Student: The target is a cystatin domain-containing protein from Bilateria.

Target sequence: MSAGGLSEVKPATPEIQEMVDQTKGEIEKKENKTYSIFKAIEYRTQLVSGTNYFIKVDGGKEYLHVRIYKPLPQSGEKPSLTSYQTGKTASDPLIYF

Starting minibinder: GEREEKLREYREYLEKVQALLPEYEEEYRNTDDEDYAAMLRENIQRIRKDIKKLKRLIEALEQ

Structure prediction before any mutation:
């Protein structure tokens, strides 16, 4: 795997769902939308100093791809929303953005 | 104790992150894809910032 490469796709875990849940309000505010569901489906990782997570989320009316940076545990910093894409479908592949 | 354990952990991470930086820089030099290059540049900046932060954390614990 080259630097900057994305991992293979992995099924979402409860830890991934928790990170996604922490970003829901910020995304809803920016999009001026309400998502009745916000379920992480699968994800890929990219090694940086911490980890970039590229996560496929079922938002009900549309799918989203959400990018979250999780810092090193020792930093004391919380995961943060880096960017996201709306208007996705279940079949759209997770690629870098 | 806990202090020495944190120092060991931080130093190990610093070494790993420092080794990763030149790999990112090489990939950045080798790509013609502007979107990929922009992503790599962003990650390089984060790596450099976190190296500085790790060094400060280590210095604080060494006092």

Tutor: All the structures and binding outcomes we discuss are computed predictions, not measurements.

Student: The first step puts Y10D/Y13A/E27Q/R46Q into the binder. Both tyrosines rest on target Q74, and Y13 also on target L72. E27 grazes target S2 and A3, and R46 lies against target Y69. What happens?

Tutor: The modelled interface improves greatly, and this becomes the parent sequence, the one we build on. Binder D10 hydrogen-bonds to target Q74, which binder A13 only brushes, and binder Q27 bonds to the backbone of target A3. Binder Q46 lies against both V48 and Y69 of the target. The new bonds and packing may outweigh the lost aromatic contacts, but no single mutation can take the credit.

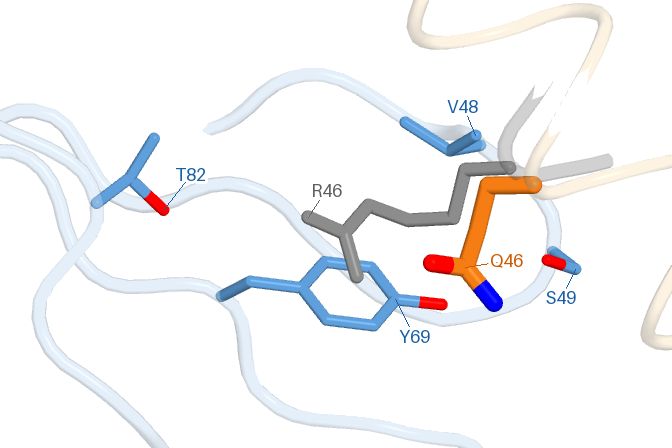
R46Q near target V48, S49 and Y69, with the old side chain gray, the new one orange and target residues blue. Here and below, any dashes link polar atoms that lie close in one sampled model; the description keeps to bonds found in a majority of the models.

Student: What about G1S/V17I? G1 has no lasting contact, and V17 sits against target S49.

Tutor: It ranks higher, and both mutations are carried forward. Binder S1 stays free, and I17 still meets target S49. Isoleucine's extra carbon may fill the space better, though the contacts show no clear cause.

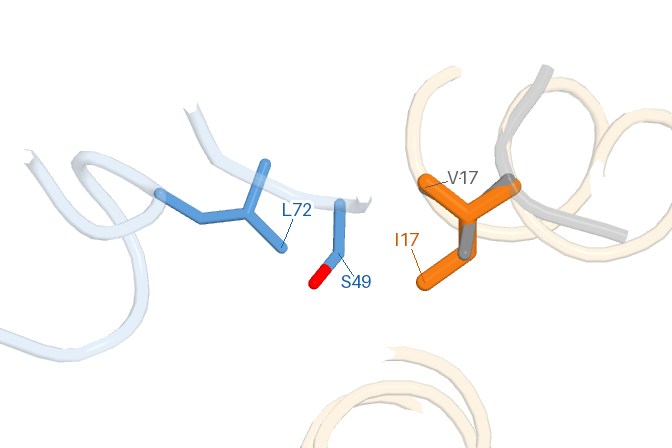
V17I beside target S49 and L72.

Student: Binder Y36 lies against target G4 and Y96 and hydrogen-bonds to that glycine's backbone, while binder I47 touches target V48. How does Y36R/I47T fare?

Tutor: It is a much poorer predicted binder, so the parent sequence stays. R36 finds no stable partner, T47 only skims target V48 and S49, and binder Q27 and D33 lose their hydrogen bonds to the target. A flexible, charged chain probably replaces a flat ring badly, and threonine offers less nonpolar surface.

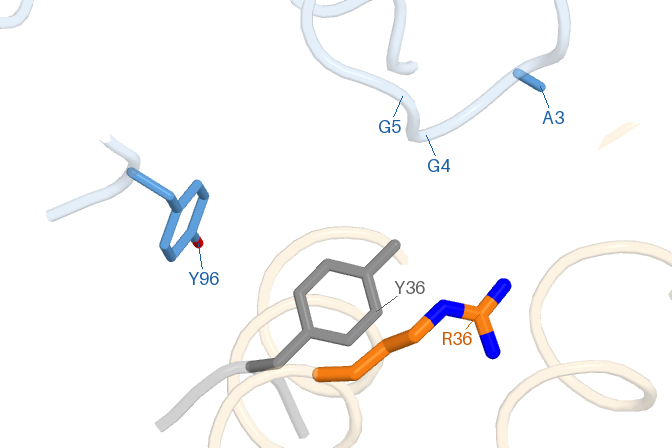
Y36R with target A3, G4, G5 and Y96.

Student: And N43E/Q46M? Binder N43 hydrogen-bonds to the target's Q46 and N52 and touches its V48. The binder's own Q46 rests on target V48 and Y69.

Tutor: That is a large predicted loss, and the binder cannot be placed reliably. Glutamate is longer than asparagine, charged, and lacks its hydrogen-bond donor, so it may suit the two target amides poorly. The methionine could also contribute.

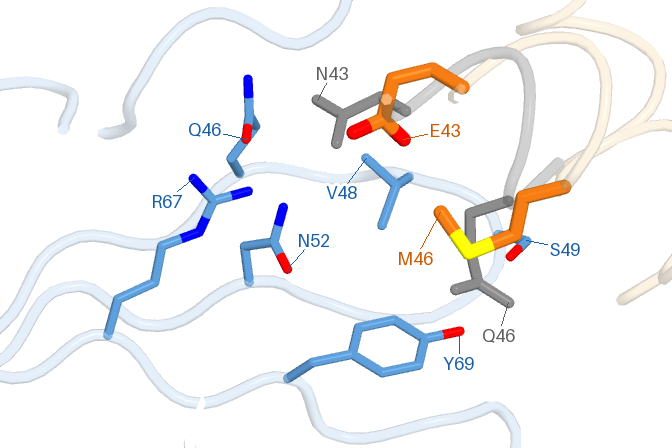
N43E/Q46M among target Q46, V48, N52 and Y69.

Student: Next is E42V/Q46G/D50P/L54H. E42 forms a salt bridge with target R67, binder Q46 covers target V48 and Y69, D50 hydrogen-bonds to target S49 and Y69, and L54 meets target L72 and Q74.

Tutor: The design ranks far lower, with no trustworthy arrangement to read contacts from. Both acidic groups are gone, and glycine and proline tend to destabilize helices, so the binder's second helix may itself suffer.

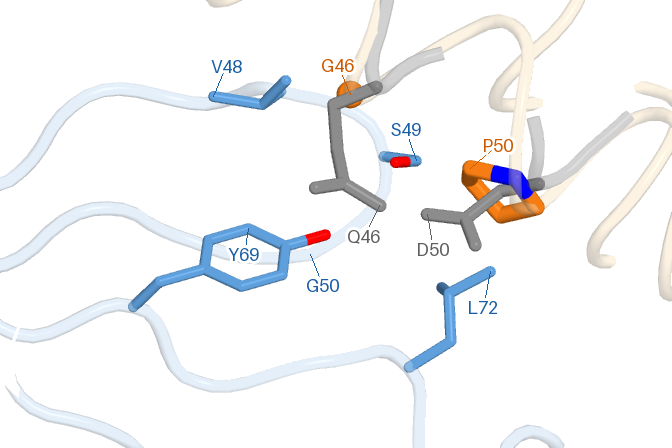
D50P/Q46G overlaid on the parent sequence's pose, near target V48, S49, Y69 and L72.

Student: What does I17Q/L54S do? I17 leans on target S49, and L54 on target L72 and Q74.

Tutor: The modelled interface deteriorates sharply. Binder Q17 gains a hydrogen bond to target S49, but binder S54 loses touch, and the salt bridge to target R67 disappears. New polar contacts apparently cannot make up for two hydrophobic side chains, which may also help hold the helices together.

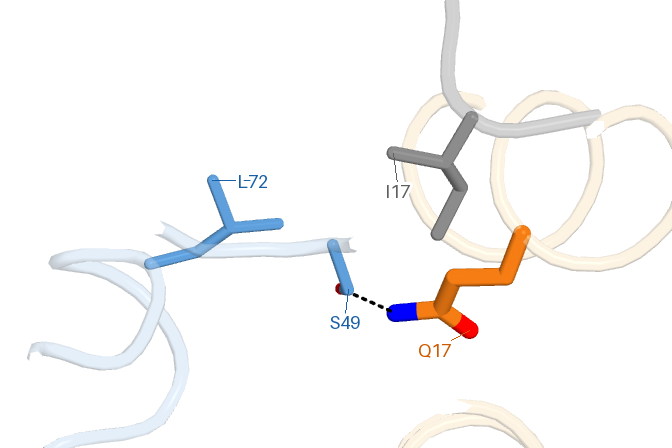
I17Q next to target S49 and L72.

Student: Then M39I/N43T. M39 lies against target Q46 and Y96, and N43 bonds to target Q46 and N52.

Tutor: By the model, this is much less likely to bind, and no dependable complex emerges. Both new side chains branch close to the backbone, which helices tend to dislike, and threonine may be too short to bridge the target amides.

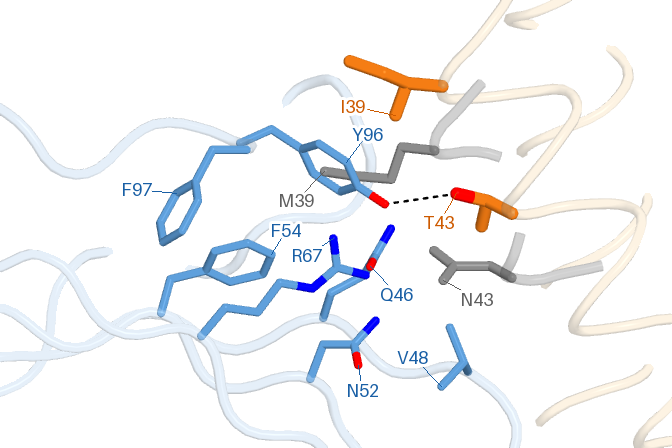
M39I/N43T with target Q46, N52, F54 and Y96.

Student: How about A19G/Y36P? A19 has no regular partner, while Y36 sits on target G4 and Y96.

Tutor: It ranks lower. Neither new residue keeps a contact, and hydrogen bonds vanish from binder D33 to target Y96 and from binder N43 to target N52. Losing the ring is a plausible cause, as is loosening the helices.

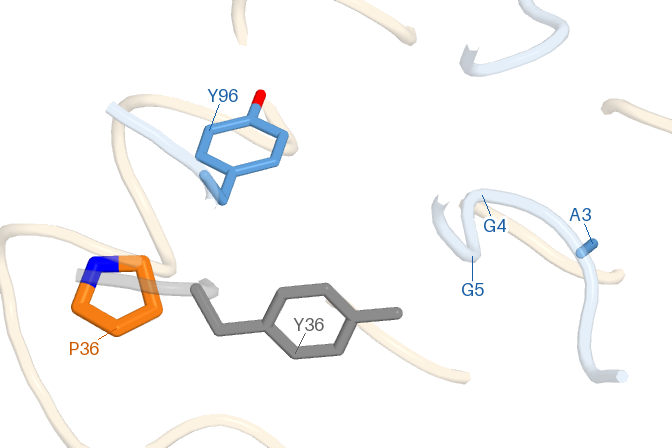
Y36P near target A3, G4, G5 and Y96.

Student: Take D33V/D35S/Y36Q/N43K. At target Y96, binder D33 makes a hydrogen bond, D35 a glancing contact and Y36 a packing contact. Binder N43 links target Q46 and N52.

Tutor: The predicted loss is large, and the binder's placement is uncertain. Lysine would bring a long, positive side chain near target R67, which could repel it, but the mutations around target Y96 may matter as much.

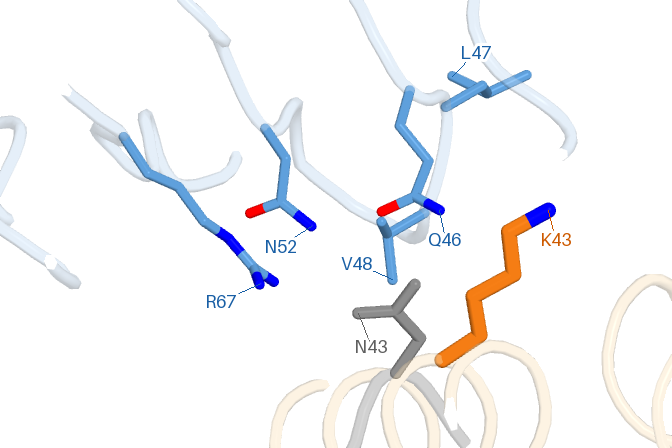
N43K among target Q46, V48, N52 and R67.

Student: What of I17S/N43S? I17 touches target S49, and N43 engages target Q46, N52 and V48.

Tutor: This makes a far poorer predicted binder. Binder S17 hydrogen-bonds to target S49, but binder S43 merely brushes target Q46, V48 and Y96. Serine seems too short to reproduce asparagine's bonds, and position 17 again gives up nonpolar bulk.

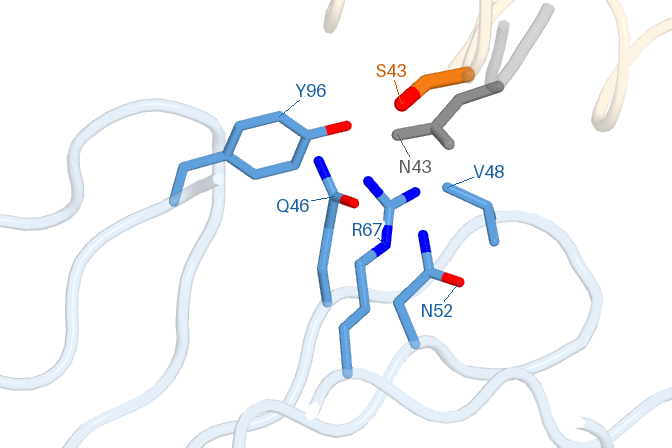
N43S with target Q46, V48, N52 and Y96.

Student: In L20M/I47T, both original residues press on target V48, and L20 also on target L47. What is the result?

Tutor: It falls far below the parent sequence in rank, and the model settles on no convincing complex. Leucine and isoleucine probably form a snug hydrophobic seat for target V48, which a more flexible chain and a smaller polar one may not preserve.

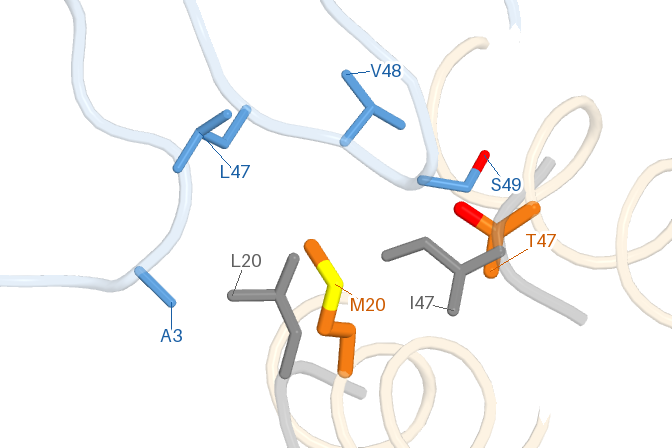
L20M/I47T around target L47, V48 and S49.

Student: And K16Y/L20V/E23G/Y36L? K16 has no persistent contact, L20 meets target L47 and V48, E23 grazes target A3, and Y36 covers target G4 and Y96.

Tutor: A large predicted loss follows, with new contacts too uncertain to describe. Valine shortens the reach toward target V48, and leucine lacks tyrosine's ring and hydroxyl. Either could be responsible, though neither is isolated.

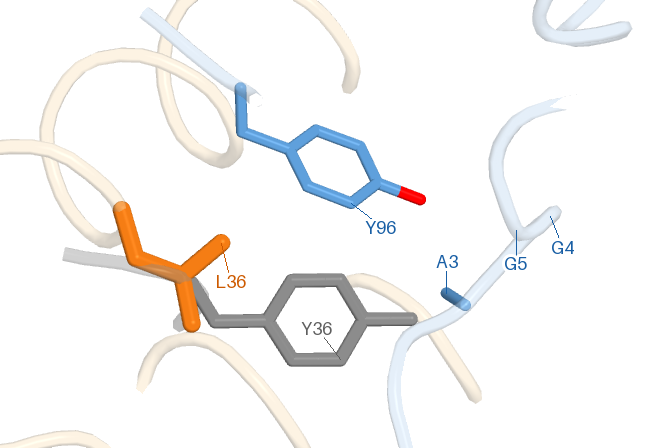
Y36L beside target A3, G4, G5 and Y96.

Student: Now E23V/M39F/E42D/L57T. E23 skims target A3, M39 rests on target Q46 and Y96, E42 pairs with target R67, and L57 touches target Q74.

Tutor: The modelled interface deteriorates. V23 does settle against target A3, F39 adds target F54, and D42 keeps the salt bridge. However, binder T57 loses contact, and binder N43 no longer bonds to target N52. The added packing may come at the expense of the fit nearby.

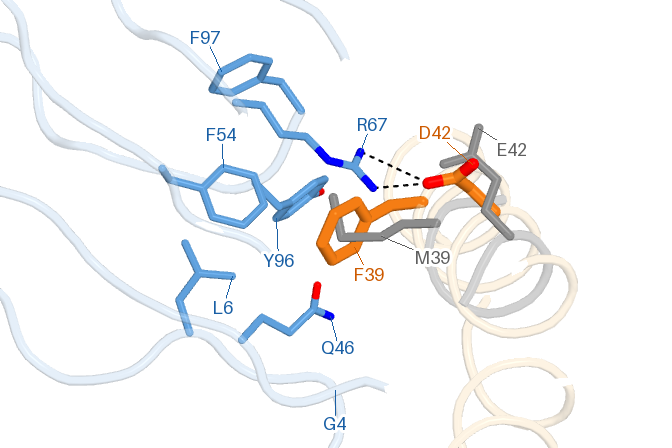
M39F/E42D with target Q46, F54, R67 and Y96.

Student: What about I17V/Y36Q/M39S/K53H? I17 meets target S49, Y36 target G4 and Y96, and M39 target Q46 and Y96. K53 touches target S75 and forms a salt bridge with target E77.

Tutor: The model finds this much less likely to bind. Binder Q36 and S39 still reach target Y96 but let go of target G4 and Q46, respectively. V17 keeps target S49, and H53 keeps target S75 without the salt bridge. Several thinner contacts probably add up.

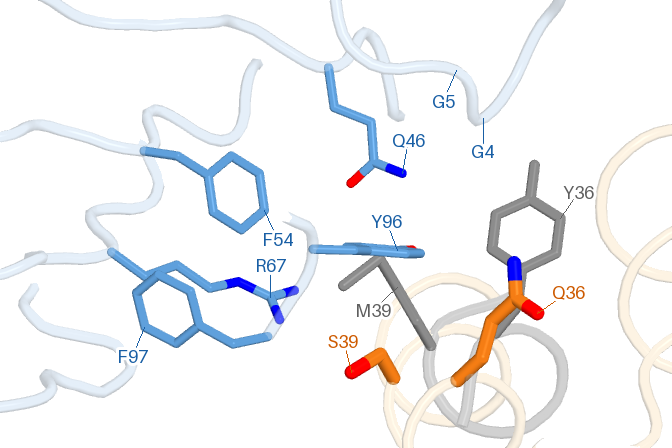
Y36Q/M39S near target G4, Q46 and Y96.

Student: The parent sequence still dates from G1S/V17I. What does K16R/E23G do to it? K16 has no stable partner, and E23 only brushes target A3.

Tutor: It gives a predicted gain and becomes the new parent sequence. R16 lightly touches target L72, and G23 remains at the edge of target A3. Such faint contacts do not explain the result.

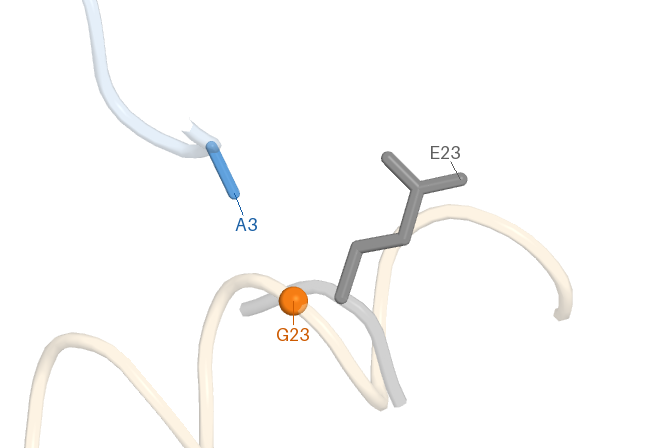
E23G beside target A3.

Student: How does D35P/E42K/I47Y/L54A compare? Here D35 grazes target Y96 and E42 target R67, while I47 sits on target V48 and L54 on target Q74.

Tutor: It ranks much lower and is set aside, with no reliable bound structure. Tyrosine may crowd target V48, lysine may repel target R67, and alanine offers less packing, but their effects cannot be separated from the proline's.

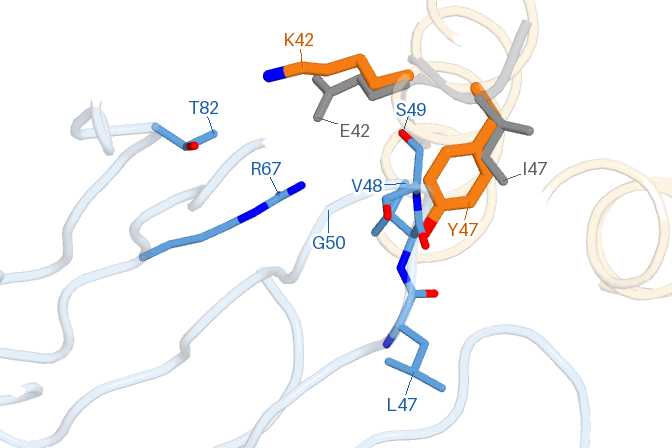
E42K/I47Y overlaid on the parent sequence's pose, near target V48, S49 and R67.

Student: Which design comes out best overall?

Tutor: The one combining Y10D/Y13A/E27Q/R46Q, G1S/V17I and K16R/E23G. It is a far better predicted binder than the start, with a confidently modelled interface.

Its sequence: SEREEKLREDREALERIQALLPGYEEQYRNTDDEDYAAMLRENIQQIRKDIKKLKRLIEALEQ

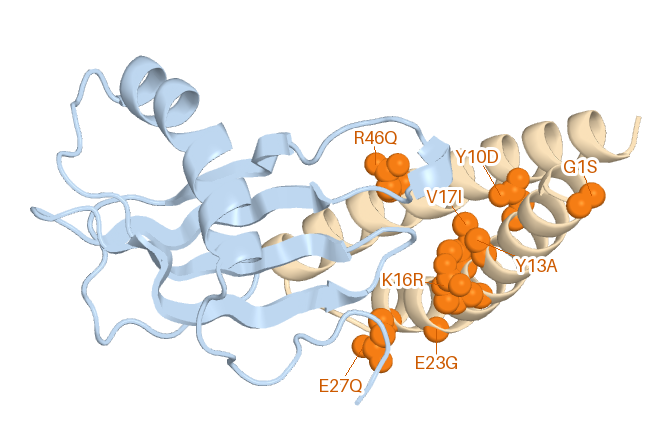
The final complex, with the target pale blue, the binder pale orange and side chains that differ from the start as orange spheres.

Student: So what does this target want from a binder?

Tutor: The predictions favor two intact helices that set hydrophobic I17, L20 and I47 against the target's V48 and S49 loop, helped by binder Q46. Around these, they favor well-fitted polar groups: N43 bridging target Q46 and N52, D50 bonding to target S49 and Y69, and Y24 bonding to the backbone of target L47. On one flank, binder Y36 and M39 pack against target Y96 while binder D33 bonds to it. On the other, binder D10, L54 and L57 surround target Q74, and binder K53 holds target S75.

Every variant that replaces binder L20, Y36, M39, N43, I47 or L54 ranks lower, though always alongside other mutations. The predictions thus favor keeping those side chains, and avoiding proline at helical contact sites or polar residues in place of the hydrophobic ones, even when a new hydrogen bond is on offer.